Nanobody edits against a Paraburkholderia DUF1036 protein

This site on the DUF1036 domain-containing protein from Paraburkholderia is mostly loops, with acidic and small polar residues scattered among a few hydrophobic ones. A binder has to cover the nonpolar patches without stranding the charges and hydrogen-bonding groups beside them. All structures and binding effects here are computed predictions, not experimental measurements.

Target sequence: MTINQKVSTMTAVLMGVLLAPLPVWSQPCKLVEMKVTGQTARAKNVSIDLGEASPADPSSPVVYQGPPRIRVGSGATCTASSDVSLIEGKQWLARDKVYISTFSGSENVVFAVDARTCRTVWKSPVFEGESARYRNGALIMDKKRVRLDKACLPVR

Starting nanobody (VHH): EVQLVESGGGLVEAGGSLRLSCVASGLPSSIYSMAWFRQVPGQEREFVSHILLSGSWTYYADSVKGRFTISRDNAKNAMYLQMNELKPDDTAVYYCAALEGDLRGFIRASAYDFWGQGTQVTVSS

Structure prediction before any mutation:
């Protein structure tokens, strides 16, 4: 009996405030790594045709030519900028945006592209070394950590 | 000994066409792909086009896409660059190059292990 009263009182106060569902646009941005099969990347209801894939070869990673063609659900396909080319590494879905890793030699650039319009909404600085990673709520580009805001864009 | 020998350069009027050839000899079996680069004096070598030795995957710089076609004849150990709709800005020395390594490097001149001597292309206005 005593335990139920304490739990009920604290739970009622906290649950009354914290249990209200938040709108999707107010939630923290999370990147979902897209799964690549053939030349198509998928996560949730988003699919991306990454362009012509290089043949499988043990001496070289697969490279996709781009530009990506993006479809959300049963919607129309749009095509990203031709600058979003030479795709290798990881792609992520972030709400209404896709994050696409590109390269040029040892240099990397990540693009954030609106999934419905295919507009480039952000482009990383050039960075060298490993392709971008997503870890602990941030994009890791070389030694720099970049957090994303609630609109799934880099915090300034 | 590895040799790459370009030919087919010359003087052409704007809007004209040229076909460059690169004949390879002594390539190691580890060569994965070949490319064309071009260079204007005082500038770095610029990527033009790339082809896998299988011939199955080609890539073009945006500045030449739709105008240039790279191809390969494995029986002749030859690579070609068909250049159509030539512009004065295409004036350069064109180099053939061969890559042993990872495809990530194919767009950068510094990744290429073997080079030809170059052939001059001059496009007059």
């Amino acid at each position: 009996m005593t335990i139920n009263q304490k739990v009920s009182t604290m739970t009622a106060v906290l649950m009354g405030v914290l249990l209200a569902p938040l709108p999707v646009w107010s939630q923290p941005c999370k990147l979902v790594e897209m799964k690549v099969t053939g030349q198509t990347a998928r996560a949730k209801n988003v699919s991306i045709d990454l362009g012509e894939a290089s043949p499988a070869d043990p001496s070289s990673p697969v490279v996709y030519q781009g530009p990506p063609r993006i479809r959300v659900g049963s919607g129309a396909t749009c095509t990203a900028s031709s600058d979003v080319s030479l795709i290798e590494g990881k792609q992520w879905l972030a709400r209404d945006k896709v994050y696409i890793s590109t390269f040029s030699g040892s240099e990397n650039v990540v693009f954030a592209v609106d999934a419905r319009t295919c507009r480039t909404v952000w482009k990383s600085p050039v960075f060298e070394g490993e392709s971008a990673r997503y870890r602990n709520g941030a994009l890791i580009m070389d030694k720099k950590r970049v957090r994303l805001d609630k609109a799934c864009l880099p915090v300034r | 000994e590895v040799q790459l020998v370009e030919s087919g350069g010359g003087l052409v009027e704007a809007g004209g066409s040229l076909r460059l050839s690169c004949v390879a000899s002594g390539l190691p079996s580890s060569i994965y792909s070949m490319a064309w680069f071009r260079q204007v004096p005082g500038q770095e070598r610029e990527f033009v086009s790339h082809i896998l030795l299988s011939g199955s995957w080609t890539y073009y710089a945006d500045s030449v896409k739709g105008r240039f076609t790279i191809s390969r004849d494995n029986a002749k150990n030859a690579m070609y660059l068909q250049m159509n709709e030539l512009k004065p800005d295409d004036t350069a020395v064109y180099y053939c190059a061969a890559l042993e390594g990872d495809l990530r490097g194919f767009i950068r001149a510094s990744a290429y292990d073997f080079w030809g001597q170059g052939t001059q292309v001059t496009v007059s206005s």

Numbering is sequential along each chain, with no antibody scheme, and edits always refer to the binder. At the start, the binder's CDR1 meets the target's Asp57 and Ser60 through Tyr32. CDR2 lays Trp57 across the target's Glu52, Ser54, Pro55, Val63 and Gln65, while CDR3 reaches from the target's Ser60 to its Leu86, Glu88 and the strand carrying Phe103.

Variant 1. Y32K, in CDR1, probably scores below the starting design in the prediction. The binder's tyrosine packs against the target's Asp57 and Ser60, whereas the lysine variant cannot be placed reliably. A positive charge near an aspartate looks attractive, but may not make up for the lost ring. The starting design remains the best design so far.

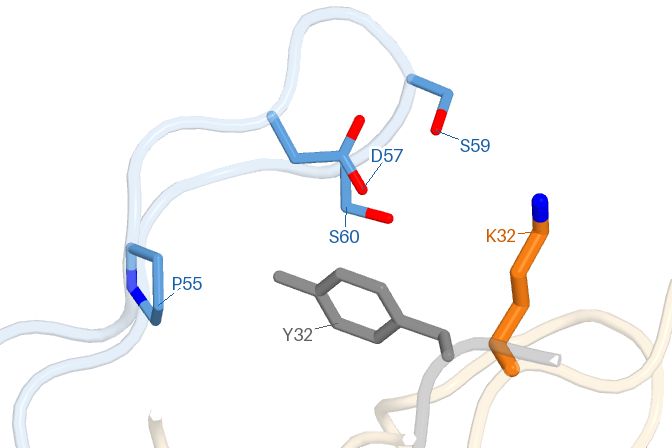
Y32K near the target's Pro55, Asp57, Ser59 and Ser60, with the old side chain gray, the new one orange and target residues blue, as in all close-ups. Dashes in these pictures mark polar contacts in a single prediction; the text follows the consensus of the predictions, so the two can differ.

Variant 2. R104I and I107L, both in CDR3, come out behind in the prediction and are dropped. The binder's Arg104 forms a salt bridge with the target's Glu88, hydrogen-bonds to Asn108 and packs on Pro61 and Phe103. The binder's Ile107 rests on the target's Ser104. The variant's position is uncertain. Isoleucine cannot supply arginine's polar interactions, which makes R104I the likelier culprit, though neither edit is tested alone.

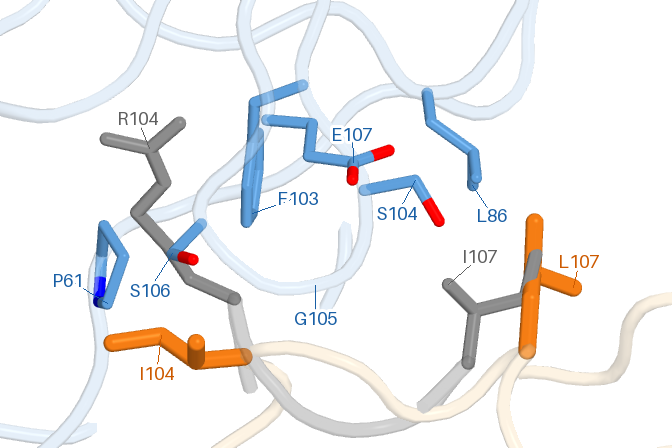
R104I and I107L near the target's Pro61, Leu86, Phe103 and Ser104.

Variant 3. With Y32D and L52Q, the prediction falls below the best design so far, and no dependable binding mode emerges. The aspartate would bring negative charge toward the target's Asp57. The glutamine puts an amide where CDR2's Leu52 covers the target's nonpolar Pro55. Either mismatch could contribute, and neither edit is kept.

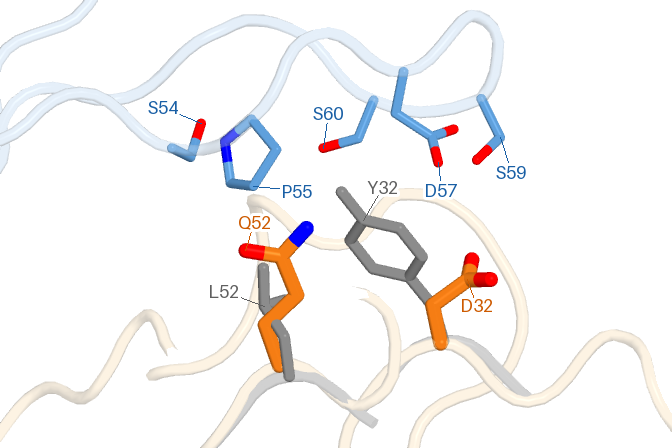
Y32D and L52Q, laid onto the earlier design's pose, near the target's Pro55, Asp57 and Ser60.

Variant 4. G105N with F106N also comes out behind in the prediction and is set aside. In CDR3, Gly105 has no steady contact, while Phe106 packs on the target's Leu86. The new arrangement is unresolved. Asparagine is a poor partner for leucine, and replacing glycine may restrict the shapes the loop can take.

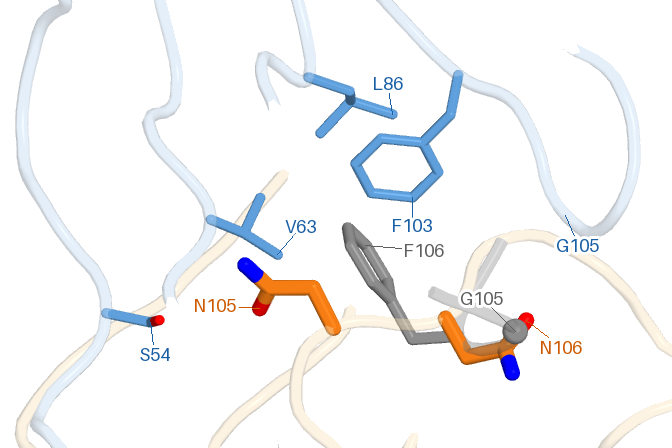
F106N and G105N, laid onto the earlier design's pose, near the target's Val63, Leu86 and Phe103.

Variant 5. The CDR3 pair L103Q and R104D scores below the best design so far in the prediction and is discarded. The binder's Leu103 packs on the target's Ser60 and Val63 and hydrogen-bonds to Ser60 through its backbone. The variant has no trustworthy placement. Glutamine would make that packing more polar, and aspartate would face the target's Glu88 with a like charge in place of a salt bridge.

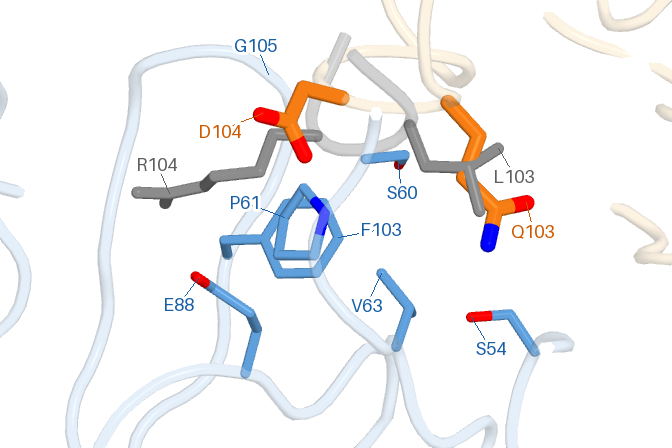
R104D and L103Q, laid onto the earlier design's pose, near the target's Ser60, Val63, Glu88 and Phe103.

Variant 6. Y59M and L103F come out behind in the prediction, so the starting design stands. CDR2's Tyr59 lies against the target's Gln65 and Leu86. Methionine removes that flat ring, while phenylalanine adds bulk where the binder's Leu103 meets the target's Val63. Both new side chains are hydrophobic, so shape may be the problem, but the modelled complex is too uncertain to say.

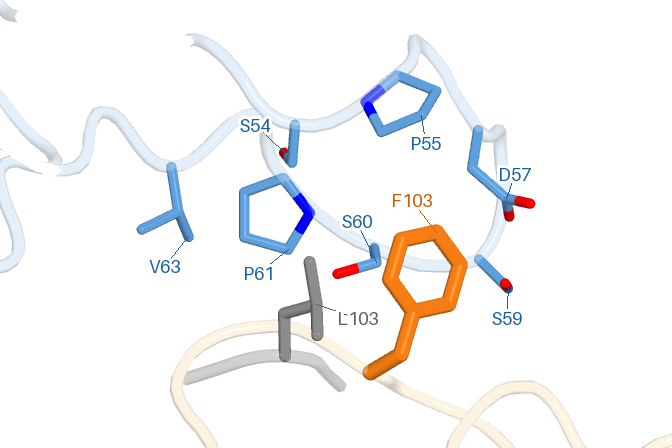
L103F, laid onto the earlier design's pose, near the target's Ser60, Pro61 and Val63.

Variant 7. E100R and F106L, in CDR3, come out ahead in the prediction, and both are carried forward. The binder's Leu106 packs on the target's Leu86, as the phenylalanine does. Neither glutamate nor arginine at binder position 100 touches the target steadily. Leucine may fit more comfortably, or the charge reversal may suit an acidic site from a distance. The contacts do not distinguish these explanations.

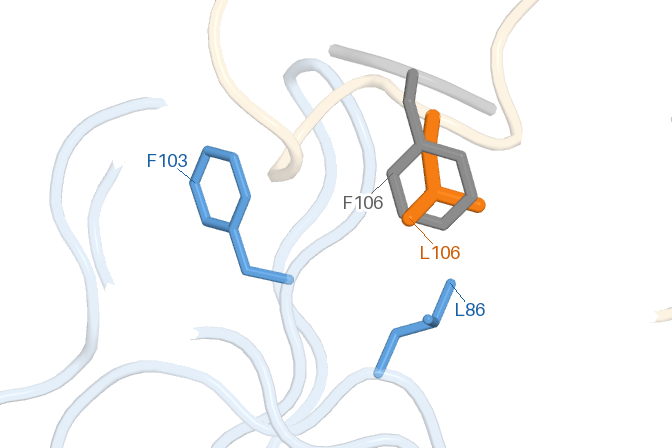
F106L near the target's Leu86 and Phe103.

Variant 8. G105R scores far below the best design so far in the prediction and is not retained. The binder's Gly105 only grazes the target's own Gly105, and with arginine there the binder has no well-defined position. This single edit shows that a residue with little contact can still matter, perhaps because CDR3 needs glycine's small size or backbone freedom.

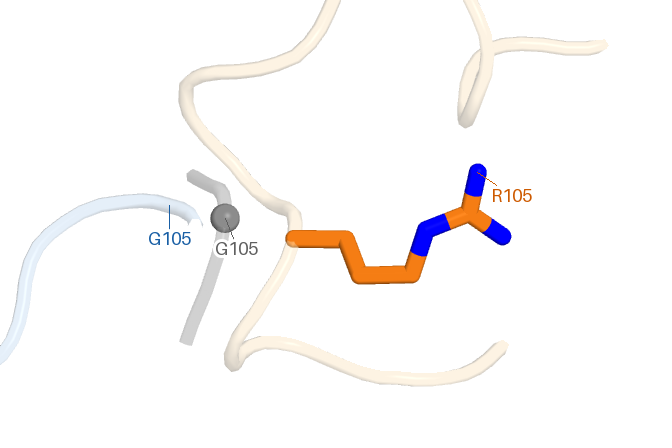
G105R near the target's Gly105.

Variant 9. T58Q, in CDR2, scores far above the best design so far in the prediction and is carried forward. Threonine and glutamine make the same backbone hydrogen bond to the target's Gln65, so the contacts do not explain the gain. It belongs to this edit alone, and might reflect a subtle change in how the binder's neighboring Trp57 and Tyr59 are held.

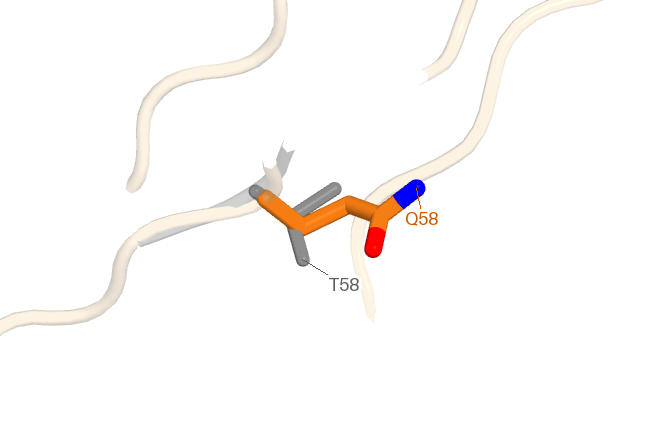
T58Q, with no target residue close enough to be drawn.

Variant 10. Y32L and L52R come out far behind in the prediction, and neither is kept. The binder's Arg52 gains a salt bridge to the target's Asp57 but gives up leucine's packing on Pro55. The binder's Leu32 merely brushes the target's Asp57, Ser59 and Ser60, where tyrosine packs on Asp57. A hydrogen bond from framework Asp62 to the target's Ser82 also disappears. The new charge pair apparently cannot repay these losses.

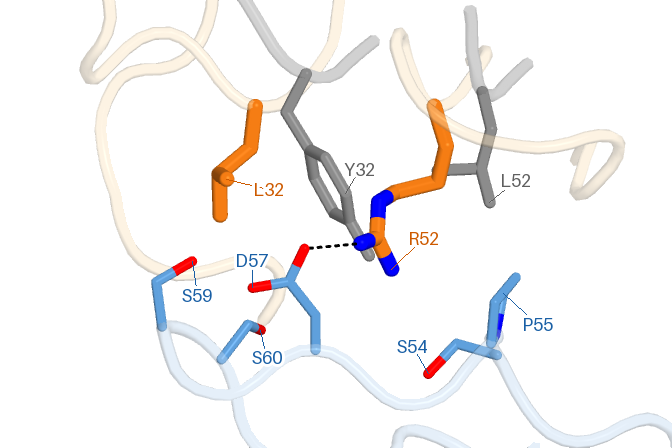
Y32L and L52R near the target's Pro55, Asp57, Ser59 and Ser60.

Variant 11. For L103F with G105Q, the prediction is far below the best design so far, which stays in place. The binder's Phe103 packs on the target's Ser54 and Pro55, abandoning leucine's contact with Val63 and the backbone bond to Ser60. The binder's Gln105 presses on the target's Gly105. Elsewhere, the binder's Tyr32, Trp57 and Ile107 lose their packing on the target's Asp57, Pro55 and Leu86, respectively. The added bulk seems to shift the wider interface.

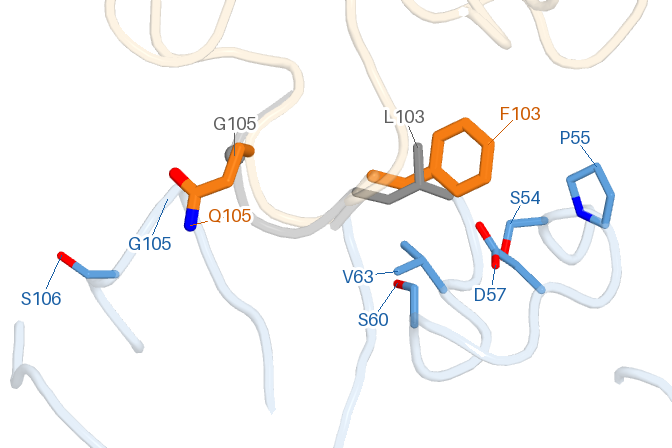
L103F and G105Q near the target's Ser54, Pro55, Val63 and Gly105.

Variant 12. L52G and L106P land far behind in the prediction and are dropped, with no credible complex to inspect. Glycine removes the side chain covering the target's Pro55. Proline shortens the one against the target's Leu86 and constrains the CDR3 backbone. Separate hydrophobic contacts are thus put at risk together.

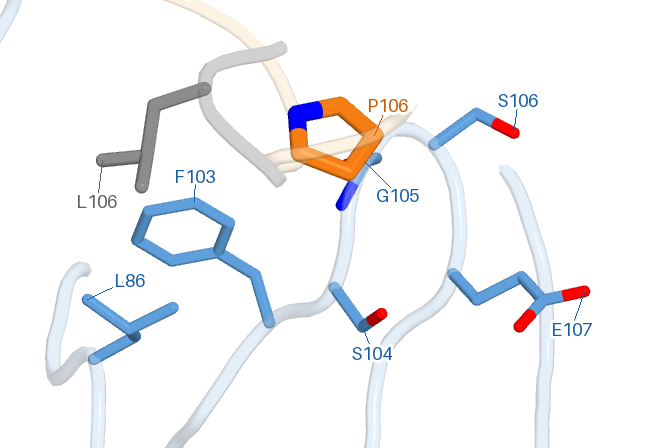
L106P, laid onto the earlier design's pose, near the target's Leu86 and Phe103.

Variant 13. I107V and S110E, both in CDR3, score above the best design so far in the prediction and are carried forward. The binder's Val107 keeps isoleucine's packing on the target's Leu86 but leaves Ser104. The binder's Arg108 now hydrogen-bonds to that serine's side chain and backbone, and its Arg104 gains a bond to the backbone of the target's Gly105. The smaller valine may let the loop settle closer. Binder position 110 has no steady contact before or after, but an indirect contribution cannot be excluded.

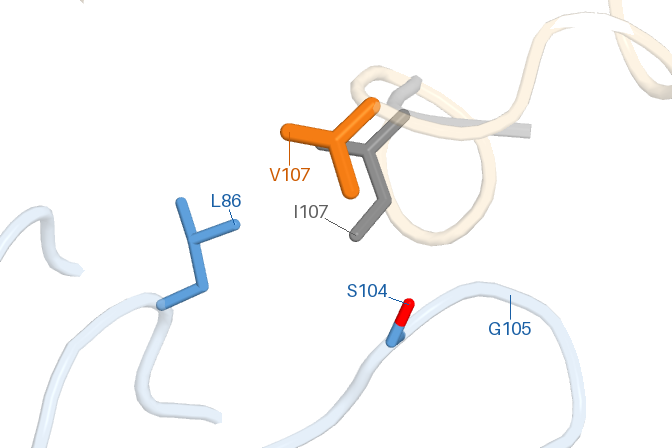
I107V near the target's Leu86, Ser104 and Gly105.

Variant 14. L52R combined with L103T scores far below the best design so far in the prediction and is discarded. The binder's placement becomes unclear. Arginine brings charge to the contact with the target's Pro55, and threonine offers less reach and less nonpolar surface toward the target's Val63. Weaker packing at either spot could account for the result.

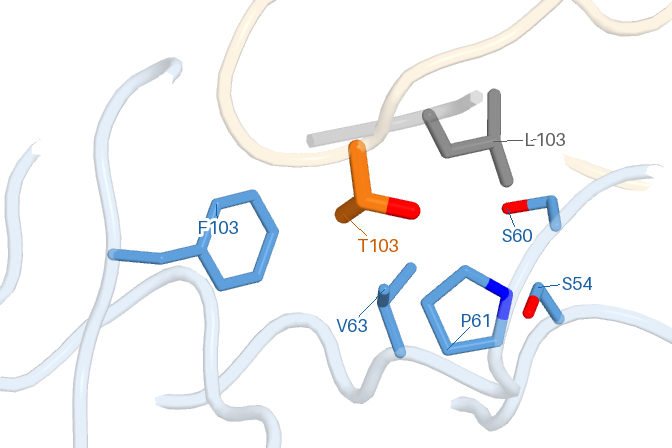
L103T, laid onto the earlier design's pose, near the target's Ser60, Pro61 and Val63.

Variant 15. G101L and L106V, in CDR3, come out far behind in the prediction and are not kept. Where the binder's Gly101 skims the target's Ser59 and Ser60, leucine packs on Asp57 and Ser60. It appears to displace its neighbors: the binder's Tyr32 loses the target's Asp57, and Leu103 loses both its packing and its backbone bond with the target's Ser60. Meanwhile the binder's Val106 makes no steady contact, whereas Leu106 now spans the target's Leu86 and Phe103.

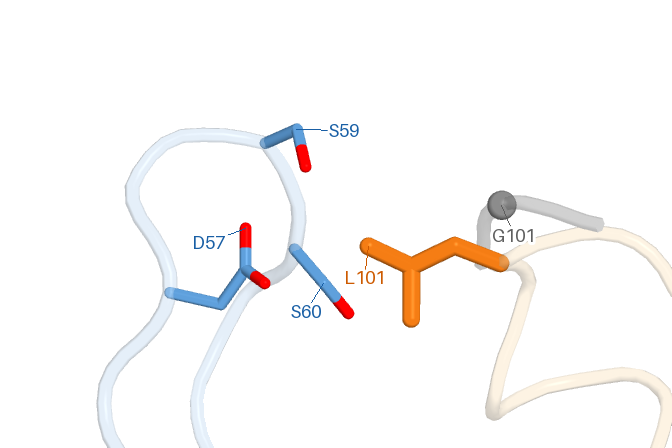
G101L near the target's Asp57, Ser59 and Ser60.

Variant 16. Y32E with R104K scores far below the best design so far in the prediction, and both edits are dropped. The binder's Glu32 sits close to the like-charged Asp57 of the target. The binder's Lys104 keeps the salt bridge to the target's Glu88, the packing on Phe103 and a backbone-to-backbone bond with Gly105. It loses arginine's Pro61 packing and the further bonds to Asn108 and the Gly105 backbone. The binder's Leu103 also stops packing on the target's Ser60. Repulsion and the loss of arginine's branched hydrogen-bonding tip may both count.

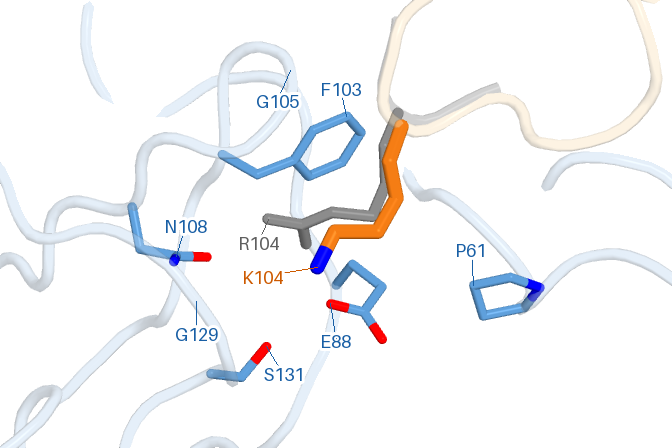
R104K near the target's Pro61, Glu88, Phe103, Gly105 and Asn108.

Variant 17. Y32F and L106M come out behind in the prediction and are set aside. Lacking tyrosine's hydroxyl, the binder's Phe32 leaves the target's Asp57 and only skims Ser59 and Ser60. The binder's Met106 retains the target's Leu86 but not Phe103, and its Leu103 loses packing on the target's Ser60. Even conservative edits seem to loosen the fit, though their shares cannot be separated.

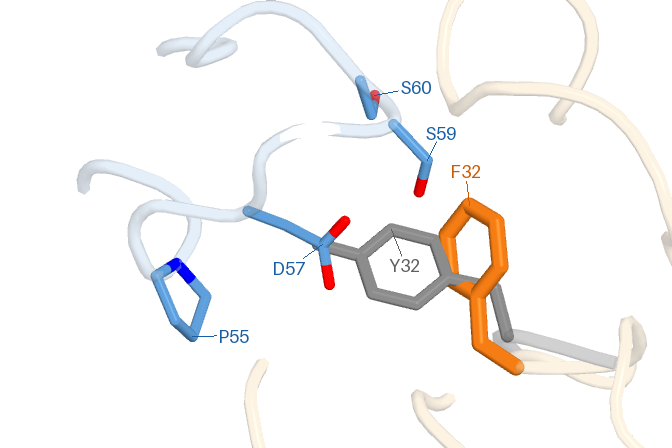
Y32F near the target's Pro55, Asp57, Ser59 and Ser60.

The best design overall is variant 13, which carries T58Q, E100R, F106L, I107V and S110E. It scores far above the start in the prediction, and its interface is modelled with confidence.

Final sequence: EVQLVESGGGLVEAGGSLRLSCVASGLPSSIYSMAWFRQVPGQEREFVSHILLSGSWQYYADSVKGRFTISRDNAKNAMYLQMNELKPDDTAVYYCAALRGDLRGLVRAEAYDFWGQGTQVTVSS

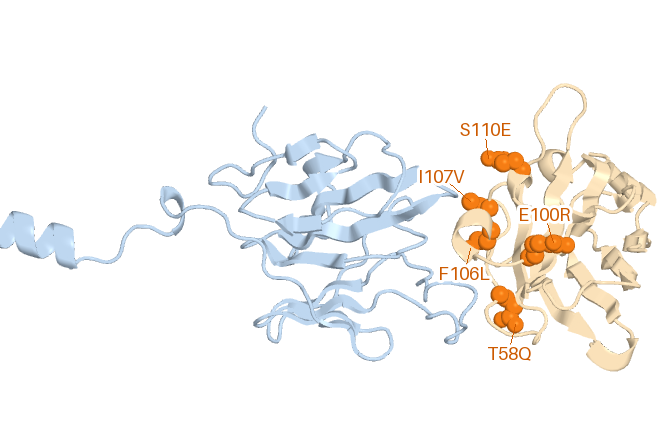
The whole final complex, with the target pale blue, the binder pale orange and the side chains that differ from the start as orange spheres.

Against this target, the predictions favor closely fitted hydrophobic side chains flanked by arginines. In CDR3, that means Leu103 on the target's Ser60 and Val63, Leu106 on its Leu86 and Phe103, and Val107 on its Leu86. The binder's Arg104 pairs with the target's Glu88 and bonds to Asn108 and the Gly105 backbone, while the binder's Arg108 bonds to the target's Ser104 and forms a salt bridge with Glu107.

Outside CDR3, the predictions favor Tyr32 against the target's Asp57, Leu52 against its Pro55, and glutamine at binder position 58. The binder's Trp57, never varied, covers the target's Glu52 to Ser54, Val63 and Gln65, and its Tyr59 meets the target's Gln65 and Leu86. The binder's Arg100 and Glu110 accompany predicted gains without a clear role.

The predictions argue against enlarging the binder's Gly105 and probably Gly101, placing acids near the target's Asp57 or Glu88, and trading fitted packing for a new charge pair. Most of these preferences come from paired edits, so the firmest predicted guidance is to keep glycine at binder position 105 and glutamine at 58.